Substitutions in a nanobody designed against HslJ

The target was the Spirosoma heat shock protein HslJ, or a domain of it: MNFQSIGSLFVSLSLLVMACSSSKPATDTLSLTETRWVLVDVQGQPVKSSGTDRDASIQFTDADHKVTGSTGCNRMFGTYELPDAGKIKFVGIGSTKMACPDMSTESAFVKALEQTNAYSISGNELQLKNDQTLVARLQAQASN

The starting nanobody was: EVQLVESGGGLVQAGGSLRLSCVASGITISSDLMAWYRQPPGNERDWVATIFGDLTFYADSVKGRFTVSRDNAKNTLYLQMNSLEPEDTATYYCWDDKHEIWGQGTLVTVSS

Predicted structure:
């Protein structure tokens, strides 16, 4: 064990430790706009995940306020507005209308988006609300 | 007699470009929600891009490389594909949502 060589490395390593300690504190969980949000509950009904891009989900783009996603086997598109802190409004939502074996989750998700006027993020969970009423819960997709 | 016909597919080297066309007949597509999908060999059909009014939307895997557009005078939807990668190999389909129809597809093969 060569502590003599490590003496110089300890100075360098101390600088690296200070740089690491300047890392962002863990007070925030996830940004609304950097995350694929996968639907796990809509209108009080649990939603099963297949683990694929066909899972009901949404993604928000900050630069142009576009929203895209899946309603199930269909795709959803539109824009969103953030009128105040914790408030959100989905605008001009369109979706494909392909025939799918199970449309119940897709219909409930679209309806929940239309009803939504508020949101909150806690940990890896996004909650969409109509005033105080929870209309959907979504979870951040694990990083690929 | 209503149909969508894709064309412009073929074999291209990685890094190359192709432009796909989807010509509509028997319908007018000028404001429809229209989309490109692709089906890689042995896989399900995946969403690629959508045009919806004047808005365009892209899957993350193609954003910055692909551009969807529409020429109303020619009743045609386009997909400009740049910087092609082997993973872009698929049969490409256009979809018109108002009329609920697919085209027959055009094969794109990207060789490394």

The site spanned target strands carrying Lys66, Arg75 and Phe77, and loops carrying Arg54 and Gly92 through Met98. Binder Leu33, Trp47, Thr50 and Phe57 gathered around target Phe77, while binder Tyr37, Trp95 and Trp102 met target Met98. Numbering is sequential along each chain and follows no antibody scheme.

All structures and binding outcomes here were computed, and none was measured. Each round altered the baseline, meaning the best binder design so far.

Round 1 introduced p.Thr50His+p.Leu55Trp in CDR2, the second of the nanobody's variable loops. Thr50 had rested against target Phe77, and Leu55 had grazed target Lys66 and Thr79. Against the baseline, the variant lost heavily on predicted affinity. It could not be placed reliably on the target, so its contacts were unknown. Either larger side chain might have crowded the interface.

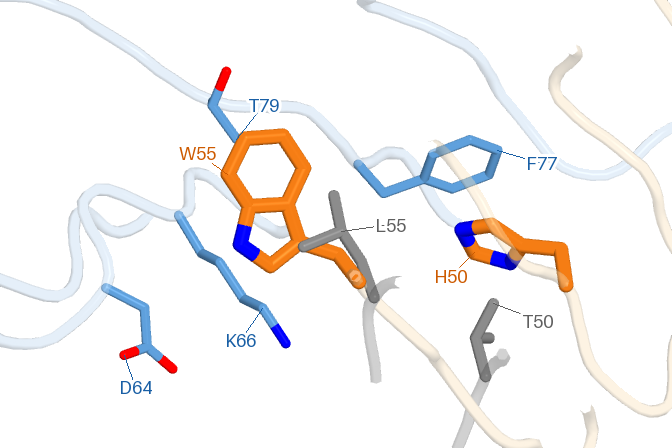
The p.Thr50His+p.Leu55Trp substitutions, with old side chains in gray, new ones in orange, and target Asp64, Lys66, Phe77 and Thr79 in blue. Throughout, dashed lines are the polar contacts of just the one model drawn; the text goes by what most predictions agree on, which may be fewer bonds.

Round 2 tried p.Phe52Ile+p.Asp97His. Phe52 in CDR2 had lain against target Gly94. Asp97 in CDR3 had touched target Thr96, hydrogen-bonded to the backbone of target Lys97 and formed a salt bridge with its side chain. Following these substitutions, the modelled complex was far less stable. No dependable binding geometry emerged, and losing either the ring or the polar anchor could have been responsible.

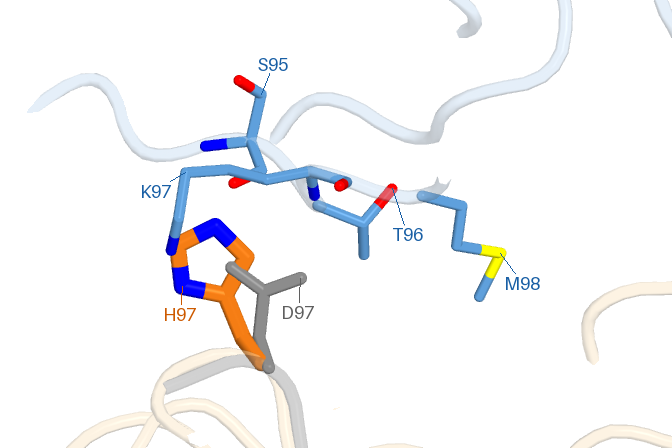
The p.Asp97His substitution, overlaid on the baseline pose, with target Ser95 through Met98.

Round 3 combined p.Thr56Trp+p.Asp97Tyr. Thr56 in CDR2 had made a backbone hydrogen bond with target Lys66, and Asp97 had held target Thr96 and Lys97. Calculations indicated that the pair strongly disfavored complex formation. The new contacts were uncertain, but bulky rings may have fitted poorly where short polar residues had approached the target.

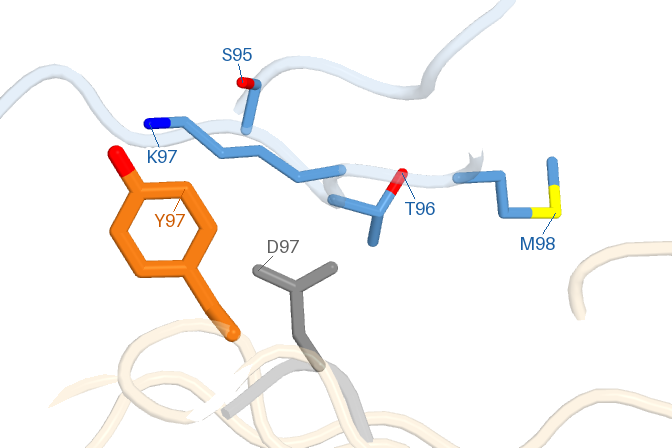
The p.Asp97Tyr substitution beside target Ser95 through Met98.

Round 4 made p.Leu33Ser+p.Asp97His, changing the CDR1 contact with target Phe77 and the CDR3 contact with target Thr96 and Lys97. The variant fell far below the baseline in predicted affinity. Its position on the target was unresolved. Serine offers a phenyl ring much less nonpolar surface than leucine does, although the histidine could equally have done the damage.

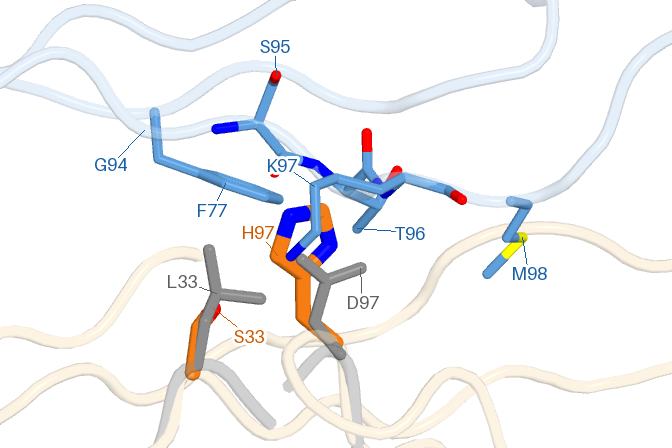
The p.Leu33Ser+p.Asp97His substitutions, overlaid on the baseline pose, with target Phe77 and Gly94 through Met98.

Round 5 tried p.Leu33Gln+p.Asp97Trp, replacing the same neighbors of target Phe77, Thr96 and Lys97. The resulting complex was predicted to be much less stable, and it had no trustworthy pose. A polar amide beside the target's ring and a large indole against its loop were both plausible causes.

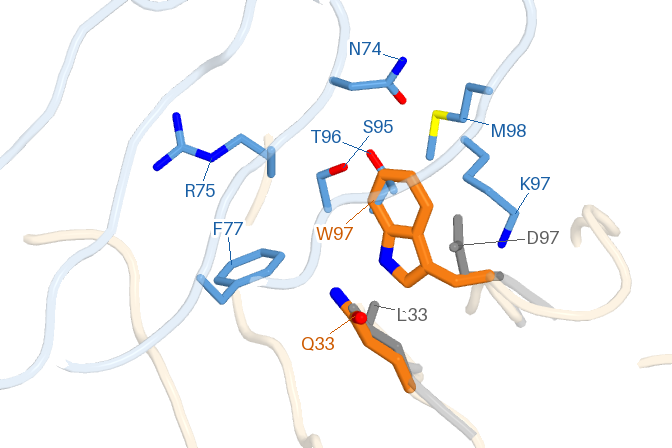
The p.Leu33Gln+p.Asp97Trp substitutions, overlaid on the baseline pose, with target Arg75, Phe77 and Ser95 through Met98.

Round 6 introduced p.Leu55Glu+p.Glu100Tyr. Leu55 had brushed target Lys66 and Thr79, and Glu100 in CDR3 had only just reached target Lys97. By calculation, the pair weighed heavily against complex formation. The variant's placement was uncertain, and such faint original contacts did not explain so large a loss. The starting design remained the baseline.

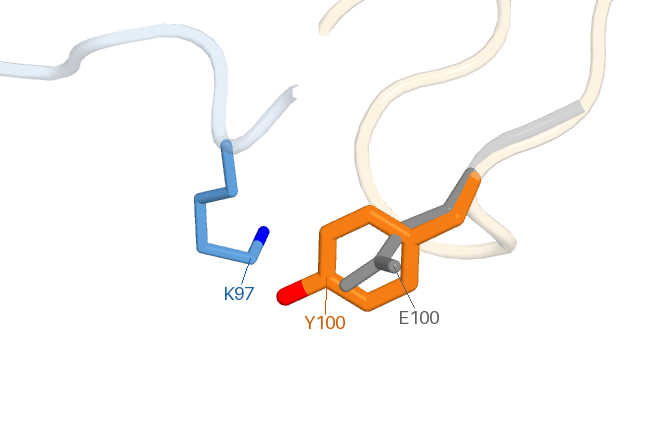
The p.Glu100Tyr substitution, overlaid on the baseline pose, with target Lys97.

Round 7 made p.Asp97Asn+p.His99Tyr in CDR3. Asp97 had engaged target Thr96 and Lys97, whereas His99 had no lasting target contact. The variant beat the baseline on predicted affinity, and both substitutions were carried forward. Asn97 gave up the salt bridge but hydrogen-bonded to the backbones of target Ser95 and Lys97 while lying against Thr96 and Lys97. Binder Glu100 also settled against target Lys97, and Tyr99 found no steady partner. Unlike aspartate, asparagine has a side chain that donates as well as accepts hydrogen bonds, which may have suited this exposed backbone. Neither substitution was tested alone, however, so the credit could not be assigned.

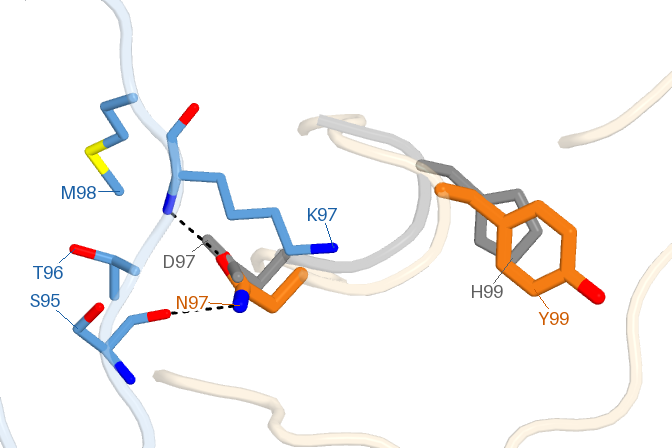
The p.Asp97Asn+p.His99Tyr substitutions with target Ser95 through Met98.

Round 8 tried p.Phe52Tyr, on the ring that had covered target Gly94. Afterward, the modelled complex was about equally stable, and the substitution was not kept. Tyr52 still covered that glycine, suggesting that the ring did the same job and the hydroxyl added little here.

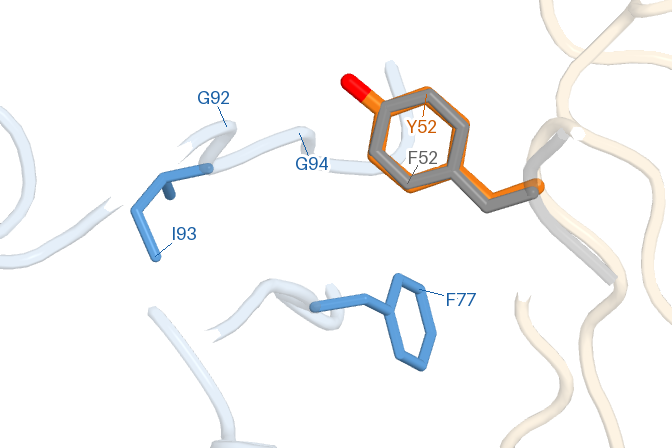
The p.Phe52Tyr substitution beside target Phe77 and Gly92 through Gly94.

Round 9 introduced p.Phe57Leu in CDR2, where Phe57 had spread across target Lys66, Thr68, Phe77 and Gly78. Calculations indicated that this greatly disfavored complex formation. No reliable pose was found. Since leucine is also hydrophobic, the ring's breadth and flatness probably mattered for covering these strands.

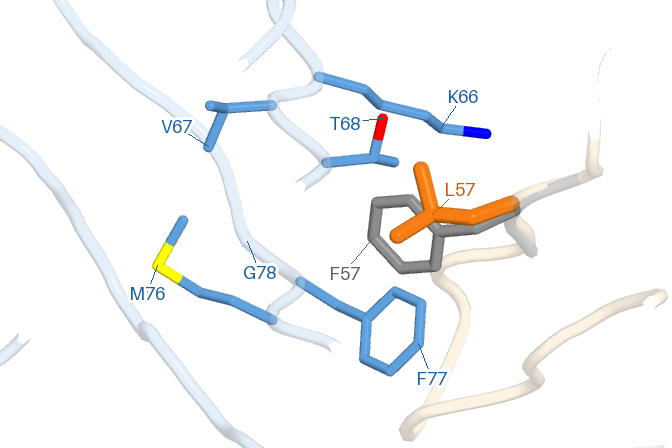
The p.Phe57Leu substitution, overlaid on the baseline pose, with target Lys66, Thr68, Phe77 and Gly78.

Round 10 combined p.Phe52Tyr+p.Thr56Asp. Phe52 had touched target Gly94, and Thr56 had shared a backbone hydrogen bond with target Lys66. The variant won on predicted affinity and became the baseline. Asp56 kept that bond and added a salt bridge to the same lysine, while Tyr52 stayed on target Gly94 and hydrogen-bonded to the backbone of target Gly92. Because tyrosine alone had been neutral, the new charge pairing likely supplied the gain, perhaps in cooperation with it.

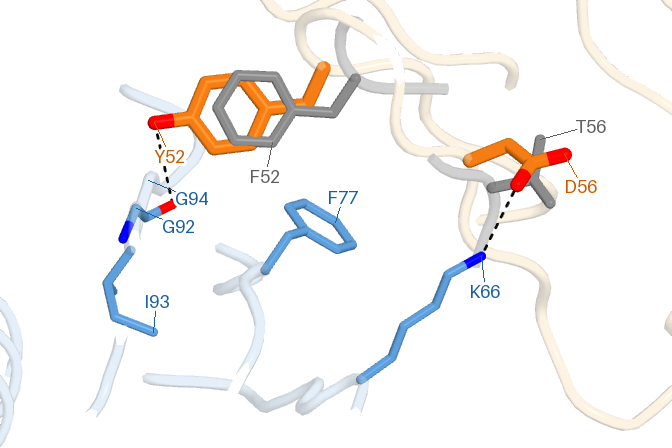
The p.Phe52Tyr+p.Thr56Asp substitutions with target Lys66, Phe77 and Gly92 through Gly94.

Round 11 made p.Lys98Glu at a CDR3 position with no persistent target contact. Following the substitution, the complex was computed to be more stable, and Glu98 joined the baseline. It had no regular partner either, so contacts did not explain the gain. One possibility was longer-range attraction to the site's lysines and arginines.

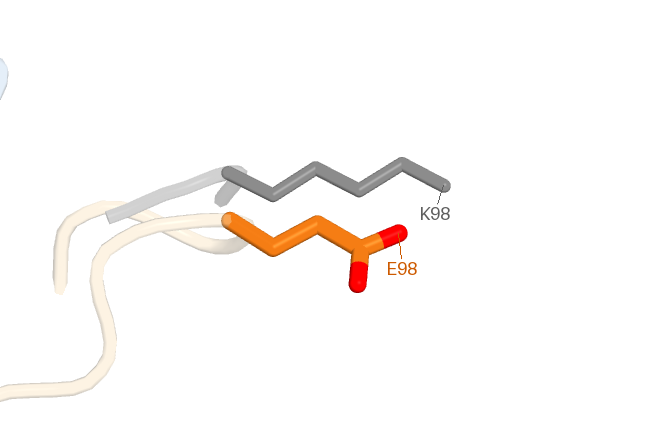
The p.Lys98Glu substitution, with no target residue near enough to be drawn.

Round 12 tried p.Thr50Asn+p.Tyr52Gly. Both old residues had touched target Phe77 in this baseline, and Tyr52 had also met target Ile93 and Gly94 and bonded to the Gly92 backbone. In the calculations, the pair sharply disfavored complex formation. The variant could not be positioned with confidence. Removing the ring probably cost packing, but the asparagine may also have contributed.

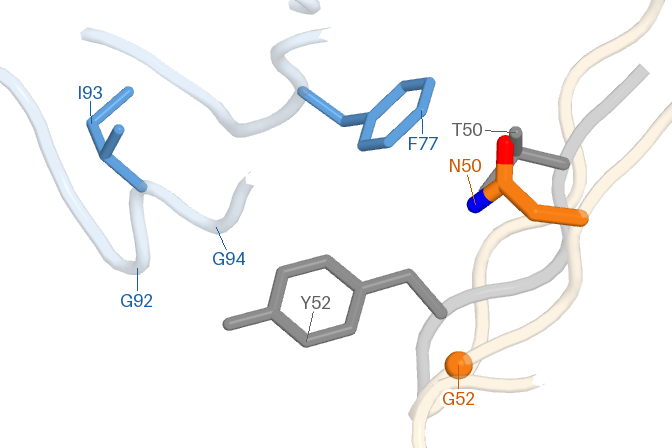
The p.Thr50Asn+p.Tyr52Gly substitutions beside target Phe77 and Gly92 through Gly94.

Round 13 combined p.Tyr52Arg+p.Asn97Asp. Tyr52 had bridged target Phe77 and Gly92 through Gly94, and Asn97 had held target Ser95 through Lys97. The variant lost to the baseline on predicted affinity by a wide margin. Arg52 retained the bond to target Gly92 but none of the packing. Asp97 recovered the salt bridge with target Lys97 but lacked the bond to target Ser95, and binder Glu100 no longer rested against that lysine. The restored charge pair apparently could not offset these losses, though each substitution's share was unclear.

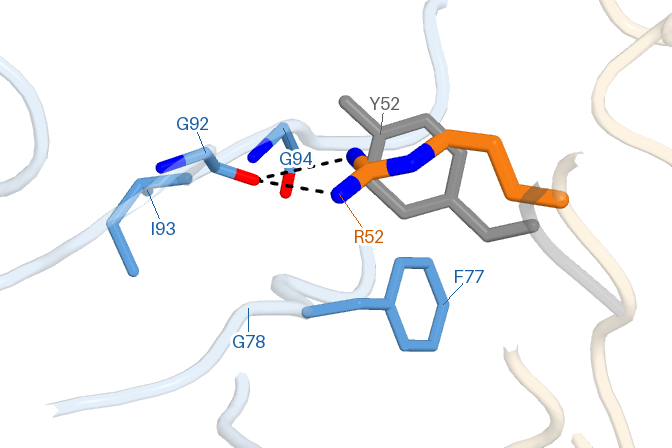
The p.Tyr52Arg substitution with target Phe77, Gly78 and Gly92 through Gly94.

Round 14 introduced p.Tyr52Ser, replacing the same ring between target Phe77 and the Gly92 loop. The predicted complex was less stable. Ser52 made no sustained target contact, suggesting that a hydroxyl was of little use without the ring's reach and surface.

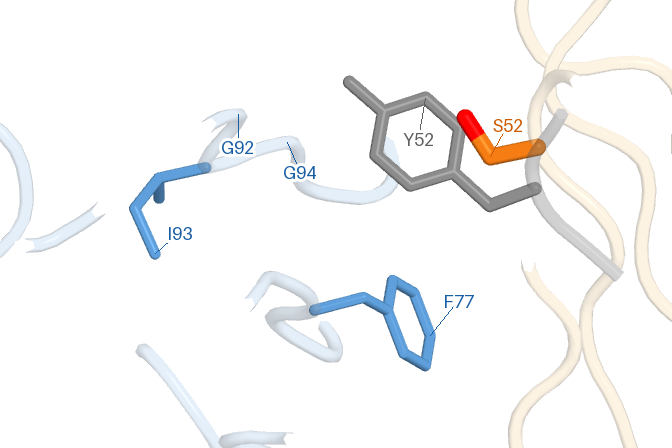
The p.Tyr52Ser substitution with target Phe77 and Gly92 through Gly94.

Round 15 made p.Thr50Ile, where threonine had leaned on target Phe77. Calculations indicated that this strongly disfavored complex formation. No convincing pose emerged. Isoleucine, like the histidine and asparagine tried in pairs, reaches farther than threonine, so space here may have been tight.

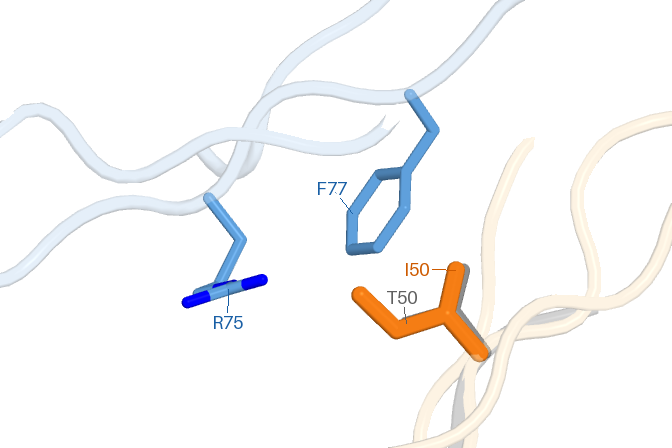
The p.Thr50Ile substitution, overlaid on the baseline pose, with target Arg75 and Phe77.

The best design came from round 11, carried p.Phe52Tyr+p.Thr56Asp+p.Asp97Asn+p.Lys98Glu+p.His99Tyr, and had a confidently modelled interface with far better predicted binding than the start. Its sequence was: EVQLVESGGGLVQAGGSLRLSCVASGITISSDLMAWYRQPPGNERDWVATIYGDLDFYADSVKGRFTVSRDNAKNTLYLQMNSLEPEDTATYYCWDNEYEIWGQGTLVTVSS

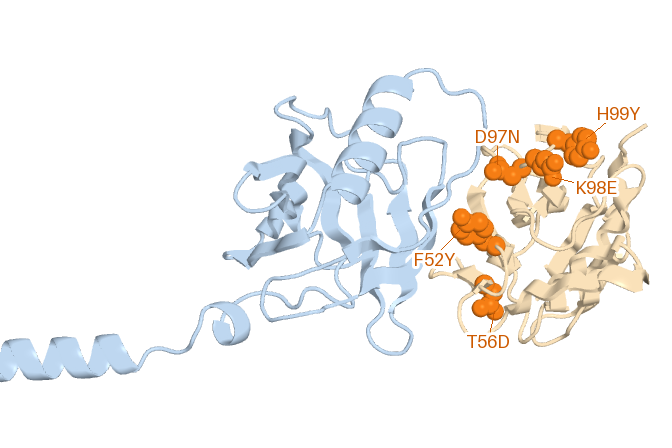
The whole final complex, with the target in pale blue, the binder in pale orange and the substituted side chains as orange spheres.

Against this target, the predictions favored close packing around target Phe77 by binder Leu33, Trp47, a compact Thr50 and aromatic rings at 52 and 57. Binder Tyr37, Trp95 and Trp102 covered target Met98, and binder Glu44 paired with target Arg54, although these positions and Trp47 were never varied. The preferred polar contacts were from binder Asp56 to target Lys66, and from a small amide at binder 97, introduced alongside Tyr99, to the target's loop backbone. Glutamate was favored over lysine at binder 98. The predictions argued against giving up the ring at binder 52 or 57 and against lengthening Thr50. Less certainly, because the substitutions came in pairs, they also disfavored rings at binder 97, polar residues at 33 and replacements for Leu55.